Refining a minibinder against soluble cytochrome b562

The target was soluble cytochrome b562 from Methylococcaceae.

Target sequence: MIVMNSFKNALVSLTMAATLFTASTSAFSKPVGEEAVKTAVESTIASLEQAVGMLEKGEDNAAVSKVIGTARQQQKEFRFEVTERQRQRAVNTMVKAQADLKSGNMQPAEQNLRESLASFKEMKAIYDKTH

Starting binder: DEELIKDIIETIDFIESNIESFIGFLYDVEYRPEELGLTDEEIIQEIKNFINMIRIDTEKLIELLEELQ

All structures and outcomes described here were predicted rather than measured, and real binding may differ.

Round 1 introduced p.Phe14Asn, p.Asn18Glu and p.Phe50Asn into the starting binder, the initial template. Phe14 had rested on target Gly69, Arg72 and Gln73, Asn18 had grazed target Arg72 and Val91, and Phe50 had leaned on target Gln88. What these mutations produced was weaker predicted binding, and they were dropped. In a shifted pose, Asn14 hydrogen-bonded to target Gln73 and Lys76, Glu18 paired with target Arg72, and Asn50 had no stable partner. The polar bonds apparently did not repay the lost aromatic packing.

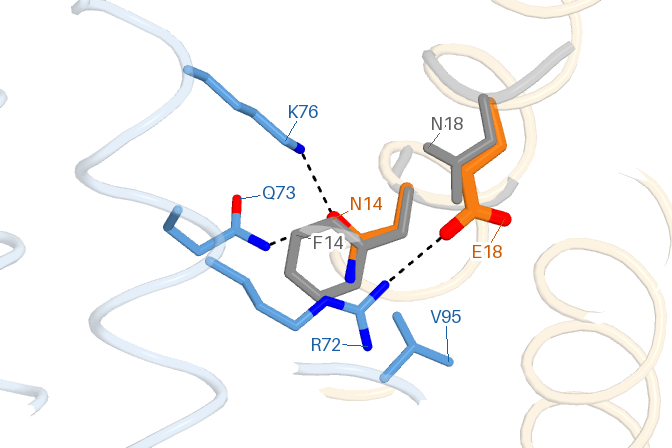
Mutations p.Phe14Asn and p.Asn18Glu, with old side chains (gray) overlaid on new (orange), near target Arg72, Gln73, Lys76 and Val95 (blue). Throughout, dashed lines are the polar contacts of just the one model drawn; the text follows the consensus of the predictions, so the two can differ.

Round 2 combined p.Leu38Glu, p.Glu46Asp and p.Thr58Ser. Only Glu46 had made steady contact, through packing and a salt bridge with target Arg89. Carrying these mutations, the modelled complex appeared more stable, and this design became the template. Asp46 kept the bridge and Glu38, in the binder's loop, joined it, although binder Glu30 lost its bridge to target Lys8. Extra negative charge beside the arginine may have helped, but no mutation was tested alone.

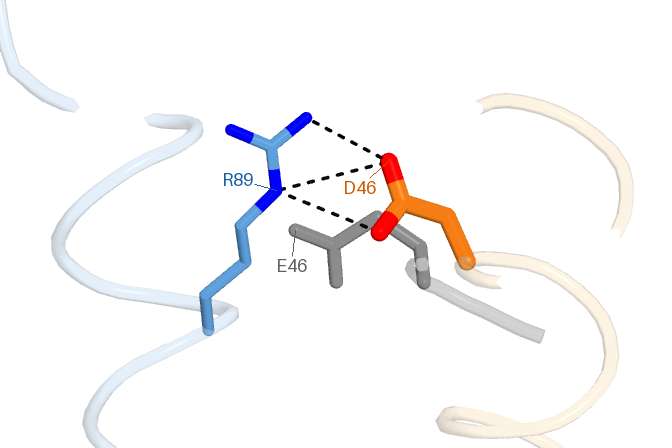
Mutation p.Glu46Asp beside target Arg89.

Round 3 brought p.Phe14Pro, p.Ile23Val and p.Glu38Leu. Phe14 had covered target Gly69, Arg72, Gln73 and Lys76, Ile23 had lacked a steady partner, and Glu38 had bridged to target Arg89. On assessment, the binder was predicted to underperform the template by far, and was discarded. It could not be placed reliably, plausibly because proline, lacking a backbone amide hydrogen, disrupted its first helix.

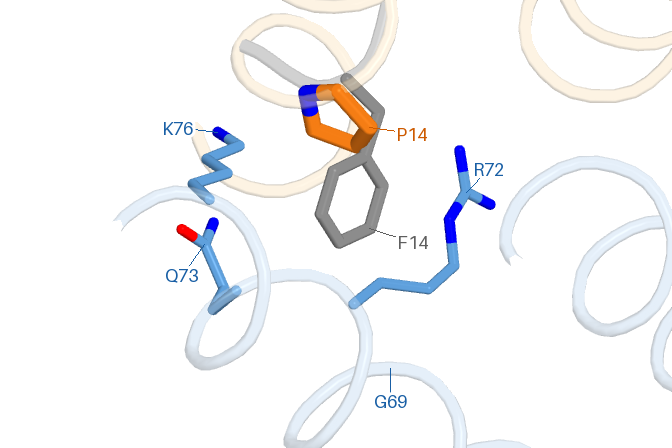
Mutation p.Phe14Pro, overlaid on the earlier pose, near target Gly69, Arg72, Gln73 and Lys76.

Round 4 tested p.Ser21Asp, where the first-helix serine had lain against target Gln88. The mutant looked like an improvement in the prediction and became the template. The pose shifted, and Asp21 kept that packing while forming salt bridges with target Arg79 and Arg87. Their attraction probably outweighed repulsion from nearby target Glu84.

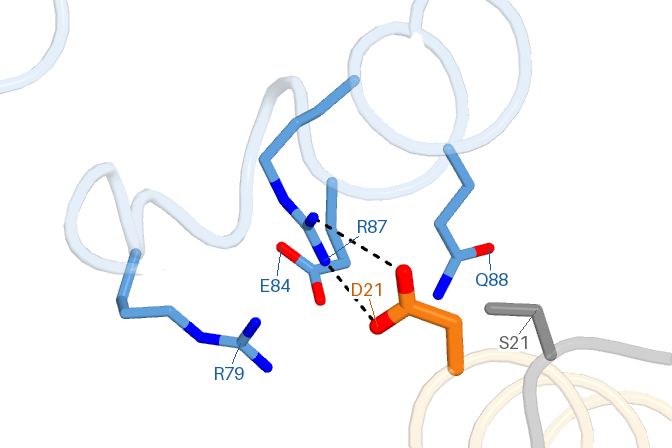
Mutation p.Ser21Asp among target Arg79, Glu84, Arg87 and Gln88.

Round 5 made p.Asp13Ser, p.Glu16Asn and p.Phe25Ser. Asp13 had brushed target Lys76, Glu16 had made no lasting contact, and Phe25 had lain on target Arg85. Predicted affinity was greatly diminished, so the template stayed. Ser13 and Ser25 hydrogen-bonded to their predecessors' partners and Asn16 grazed target Thr22, while binder Ile56 left target Ala99. A small hydroxyl was perhaps a poor substitute for a ring against arginine.

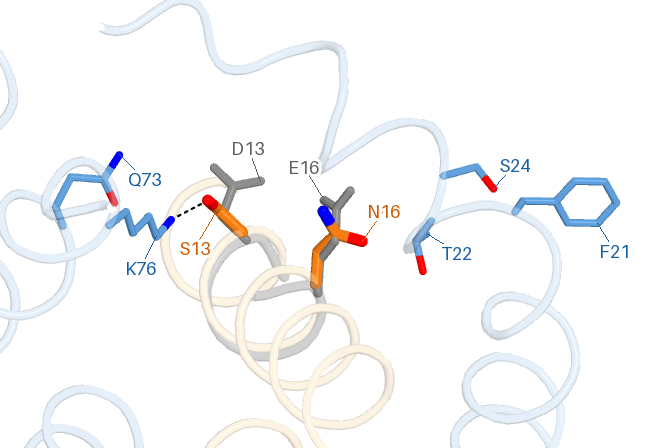
Mutations p.Glu16Asn and p.Asp13Ser near target Thr22, Gln73 and Lys76.

Round 6 tried p.Arg32Glu and p.Glu35Ala in the loop and p.Ile56Lys in the second helix. Arg32 had paired with target Glu81, Glu35 had sat near that same acid, and Ile56 had packed against target Val95 and Ala99. The model suggested that the set severely hindered recognition, and it was dropped. No dependable pose emerged. Reversing a paired charge and putting lysine on a nonpolar patch were both plausible causes.

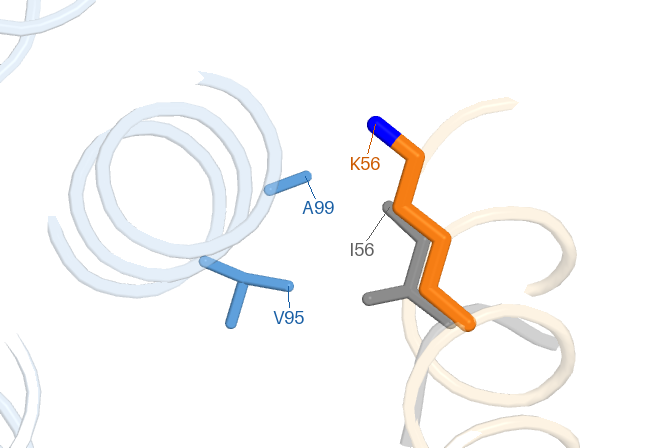
Mutation p.Ile56Lys, overlaid on the earlier pose, near target Val95 and Ala99.

Round 7 introduced p.Asp7Gln, p.Phe14Leu and p.Met53Phe. Asp7 had bridged to target Lys66, Phe14 had covered target Gly69, Arg72 and Gln73, and Met53 had nestled against target Val91, Asn92 and Val95. What resulted was far weaker predicted binding, leaving the template unchanged. The pose was uncertain, but since positions 14 and 53 stayed hydrophobic, their shape may have mattered, as may the lost charge.

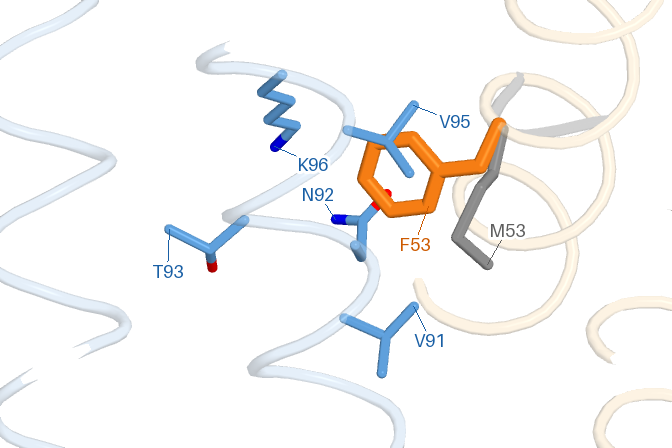
Mutation p.Met53Phe, overlaid on the earlier pose, near target Val91, Asn92 and Val95.

Round 8 combined p.Glu20Val, p.Met53Asp and p.Asp57Gln. Glu20 had skimmed target Thr25, Met53 had contacted target Val91, Asn92 and Val95, and Asp57 had paired with target Arg72. With these mutations, the modelled complex appeared much less stable, and none was kept. No pose was trustworthy. Burying an acid against valines while neutralizing a salt bridge was probably costly.

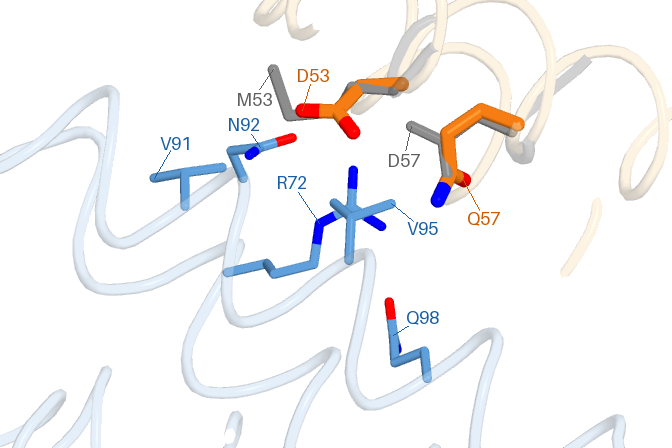
Mutations p.Met53Asp and p.Asp57Gln, overlaid on the earlier pose, near target Arg72, Val91, Asn92 and Val95.

Round 9 assessed p.Glu10Gln, at a glutamate that had bridged to target Lys66. The binder was predicted to perform like the template, which stayed. Gln10 only brushed target Gly69 and Gln73, and binder Asp7 also lost its bridge to target Lys66, suggesting that these bridges contributed little.

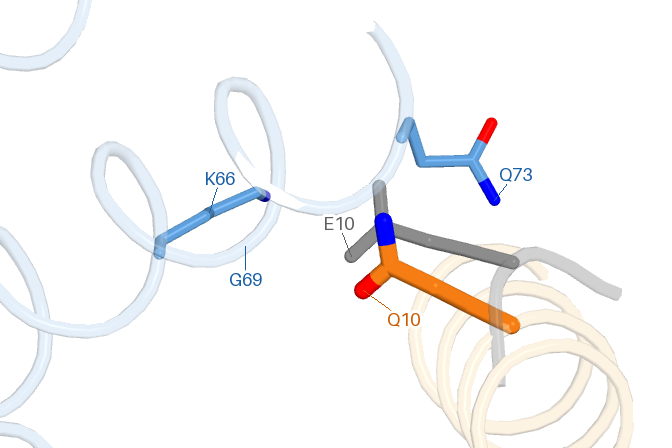
Mutation p.Glu10Gln near target Lys66, Gly69 and Gln73.

Round 10 made p.Glu16Met, p.Asn18Met and p.Ile56Glu. Glu16 had been free of steady contacts, Asn18 had grazed target Arg72 and Val91, and Ile56 had covered target Val95 and Ala99. The mutant looked like a long step backward in the prediction and was set aside. Its placement was unresolved, but as in round 6, a charge at position 56 may have suited the nonpolar patch poorly.

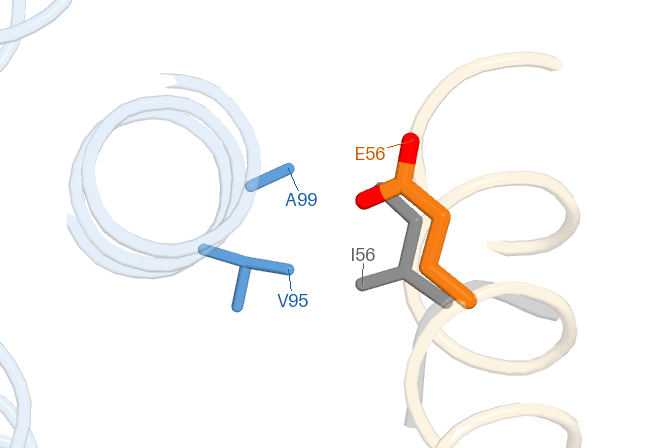
Mutation p.Ile56Glu, overlaid on the earlier pose, near target Val95 and Ala99.

Round 11 brought p.Phe14Asn, p.Asp21Ser and p.Ile44Leu. Phe14 had rested on target Gly69, Arg72 and Gln73, Asp21 had bridged to target Arg79 and Arg87, and Ile44 had lacked a stable partner. Predicted affinity was diminished, and the template held. The pose moved, Asn14 again hydrogen-bonded to target Gln73 and Lys76, and Ser21 kept only the packing on target Gln88. Undoing round 4 and removing the ring probably both contributed.

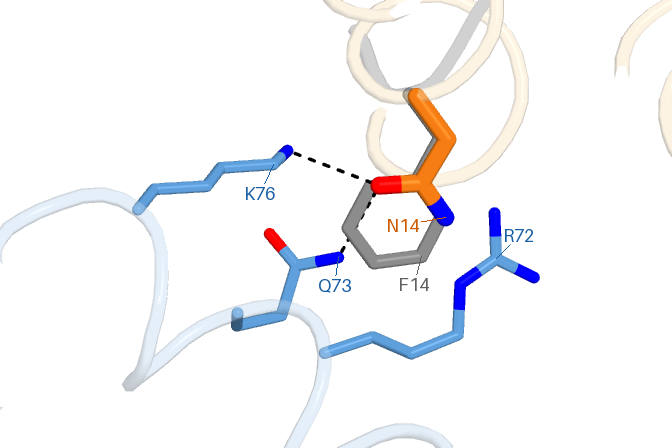
Mutation p.Phe14Asn, with the old binder overlaid on the new pose, near target Arg72, Gln73 and Lys76.

Round 12 tested p.Lys60Asn, at a second-helix lysine without lasting target contact. The model suggested that recognition was essentially unaffected, and the mutation was not kept. Asn60 just reached target Lys102, presumably too lightly to matter.

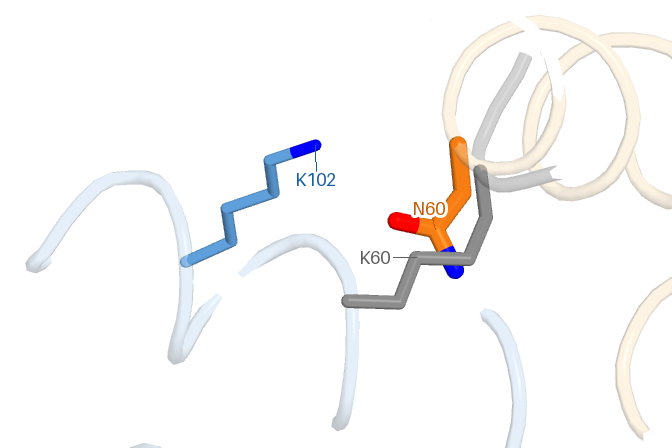
Mutation p.Lys60Asn beside target Lys102.

Round 13 tried p.Asp7Trp, p.Phe14Trp and p.Ser17Tyr. Asp7 had paired with target Lys66, Phe14 had covered target Gly69, Arg72 and Gln73, and Ser17 had sat against target Lys76. What the trio produced was much weaker predicted binding, and it was discarded. No convincing pose was found, perhaps because the larger rings overcrowded this face of the helix.

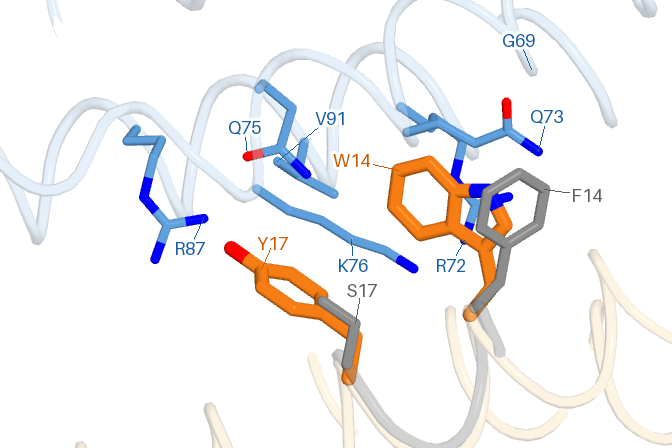
Mutations p.Phe14Trp and p.Ser17Tyr, overlaid on the earlier pose, near target Gly69, Arg72, Gln73 and Lys76.

Round 14 introduced p.Asn18Trp, where asparagine had lightly touched target Arg72 and Val91. Carrying it, the modelled complex appeared far less stable than the template, which remained. Trp18 packed against target Val91, Asn92 and Val95, but binder Asn49, Met53 and Ile56 lost their packing on target Asn92, Val91 and Ala99, respectively. The bulky ring seemed to gain its contacts by displacing the binder's second helix.

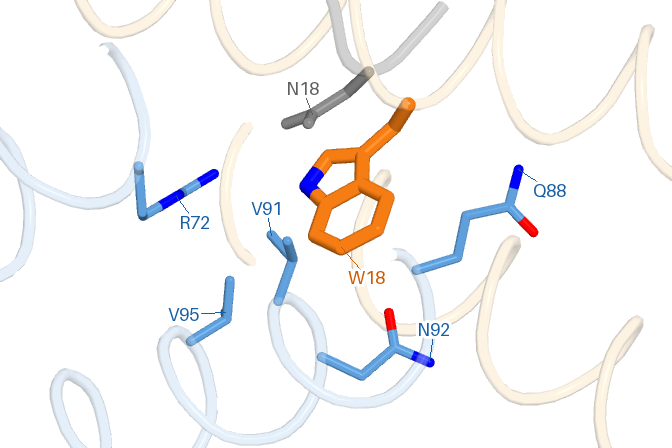
Mutation p.Asn18Trp near target Arg72, Val91, Asn92 and Val95.

Round 15 combined p.Glu10Phe, p.Asp21Thr and p.Phe25Val. Glu10 had bridged to target Lys66 and Asp21 to target Arg79 and Arg87, while Phe25 had leaned on target Arg85. Once assessed, the binder was predicted to fall far short of the template and was dropped. Its pose was undetermined, though losing the acid at 21 and the ring at 25 echoed rounds 11 and 5.

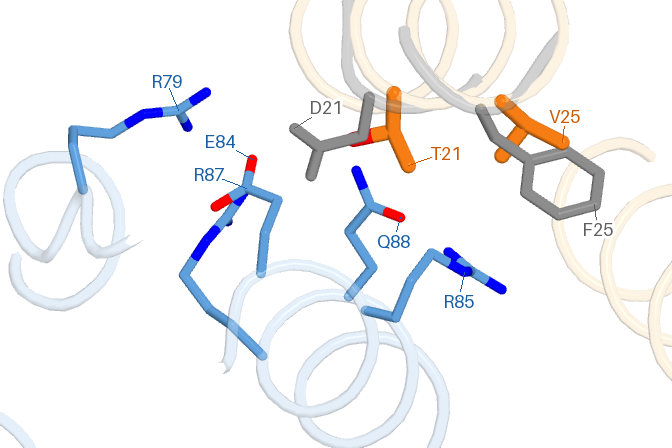
Mutations p.Asp21Thr and p.Phe25Val, overlaid on the earlier pose, near target Arg79, Arg85, Arg87 and Gln88.

Round 16 made p.Glu10Gln, p.Asn18Val and p.Glu67Lys. Glu10 had paired with target Lys66, Asn18 had grazed target Arg72 and Val91, and Glu67 had made no steady contact. The mutant looked like an improvement in the model and became the template. Gln10 packed against and hydrogen-bonded to target Gln73, Val18 brushed target Arg72, Lys67 had no stable partner, and binder Asp21 lost its bridge to target Arg79. Since p.Glu10Gln alone had been neutral, these contacts did not clearly explain the gain.

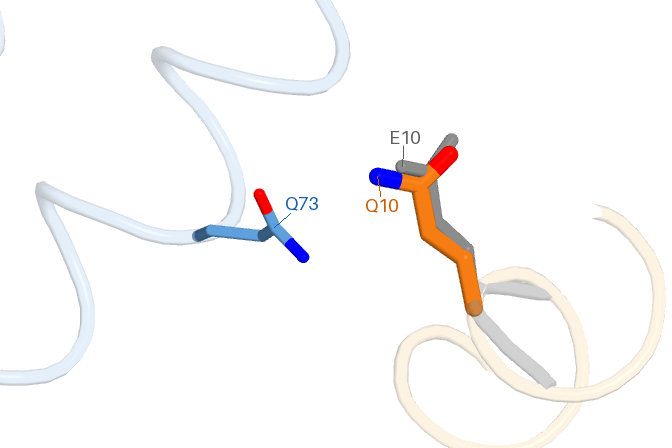
Mutation p.Glu10Gln, with the old binder overlaid on the new pose, beside target Gln73.

Round 17 brought p.Val18Thr, p.Glu38Met and p.Asp40Lys. Val18 had brushed target Arg72, Glu38 had bridged to target Arg85 and Arg89, and Asp40 had skimmed target Met1 and Ile2. Predicted affinity was roughly retained, and the template stayed. Thr18 behaved like valine, Met38 merely grazed target Arg89, and Lys40 made no lasting contact. The Glu38 bridges thus seemed dispensable, a caution against crediting them for round 2.

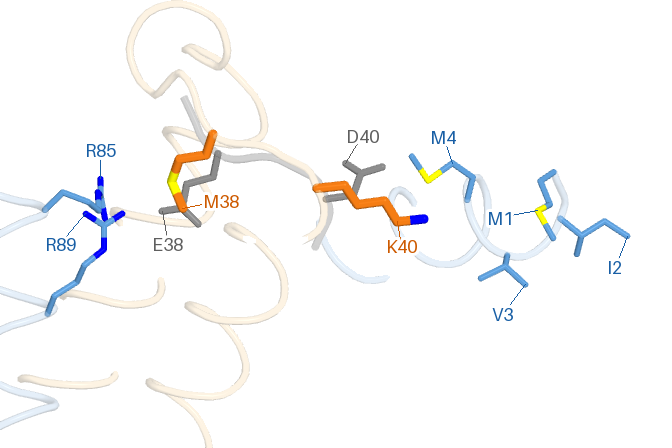
Mutations p.Glu38Met and p.Asp40Lys near target Met1, Ile2, Arg85 and Arg89.

Round 18 tested p.Gln10Leu, where glutamine had packed against and hydrogen-bonded to target Gln73. The model suggested no appreciable effect on recognition, and the template was kept. Leu10 preserved the packing without the hydrogen bond, and binder Asp7 lost its bridge to target Lys66, so neither polar link appeared essential.

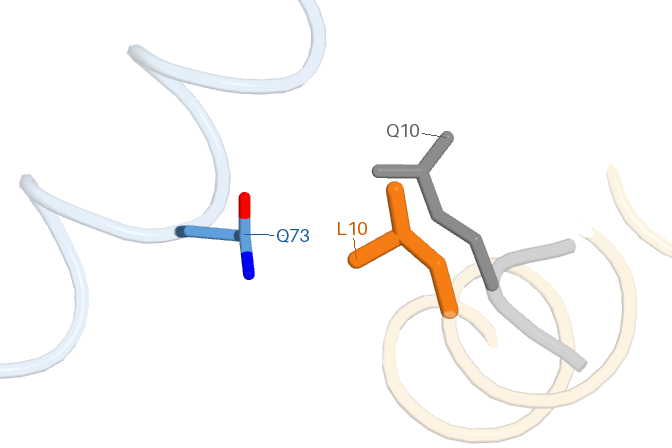
Mutation p.Gln10Leu beside target Gln73.

The best design came from round 16 and carried p.Glu10Gln, p.Asn18Val, p.Ser21Asp, p.Leu38Glu, p.Glu46Asp, p.Thr58Ser and p.Glu67Lys. It was predicted to be far better than the start, with a confidently modelled interface.

Final binder: DEELIKDIIQTIDFIESVIEDFIGFLYDVEYRPEELGETDEEIIQDIKNFINMIRIDSEKLIELLEKLQ

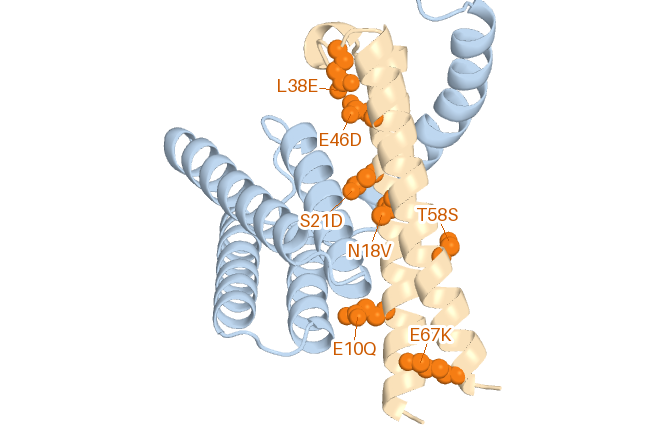
The final complex, with the target pale blue, the binder pale orange and side chains that differ from the start as orange spheres.

Overall, the predictions favored a binder that met this target's basic residues with acids while preserving close packing. The clearest gain was binder Asp21, near target Arg87 and Gln88, and the best design also paired Asp46 with target Arg85 and Arg89, and Asp57 with target Arg72. On evidence from combined mutations, the predictions favored keeping phenylalanine at binder positions 14, 25 and 50, against target Arg72, Arg85 and Gln88 respectively, and nonpolar Met53 and Ile56 over target Val91, Val95 and Ala99. Binder position 18 suited a compact valine or threonine, while position 10 accepted glutamate, glutamine or leucine. The predictions disfavored tryptophan at 18 and, less directly, charges at 53 or 56, proline within the first helix, and trading aromatic packing for small polar side chains.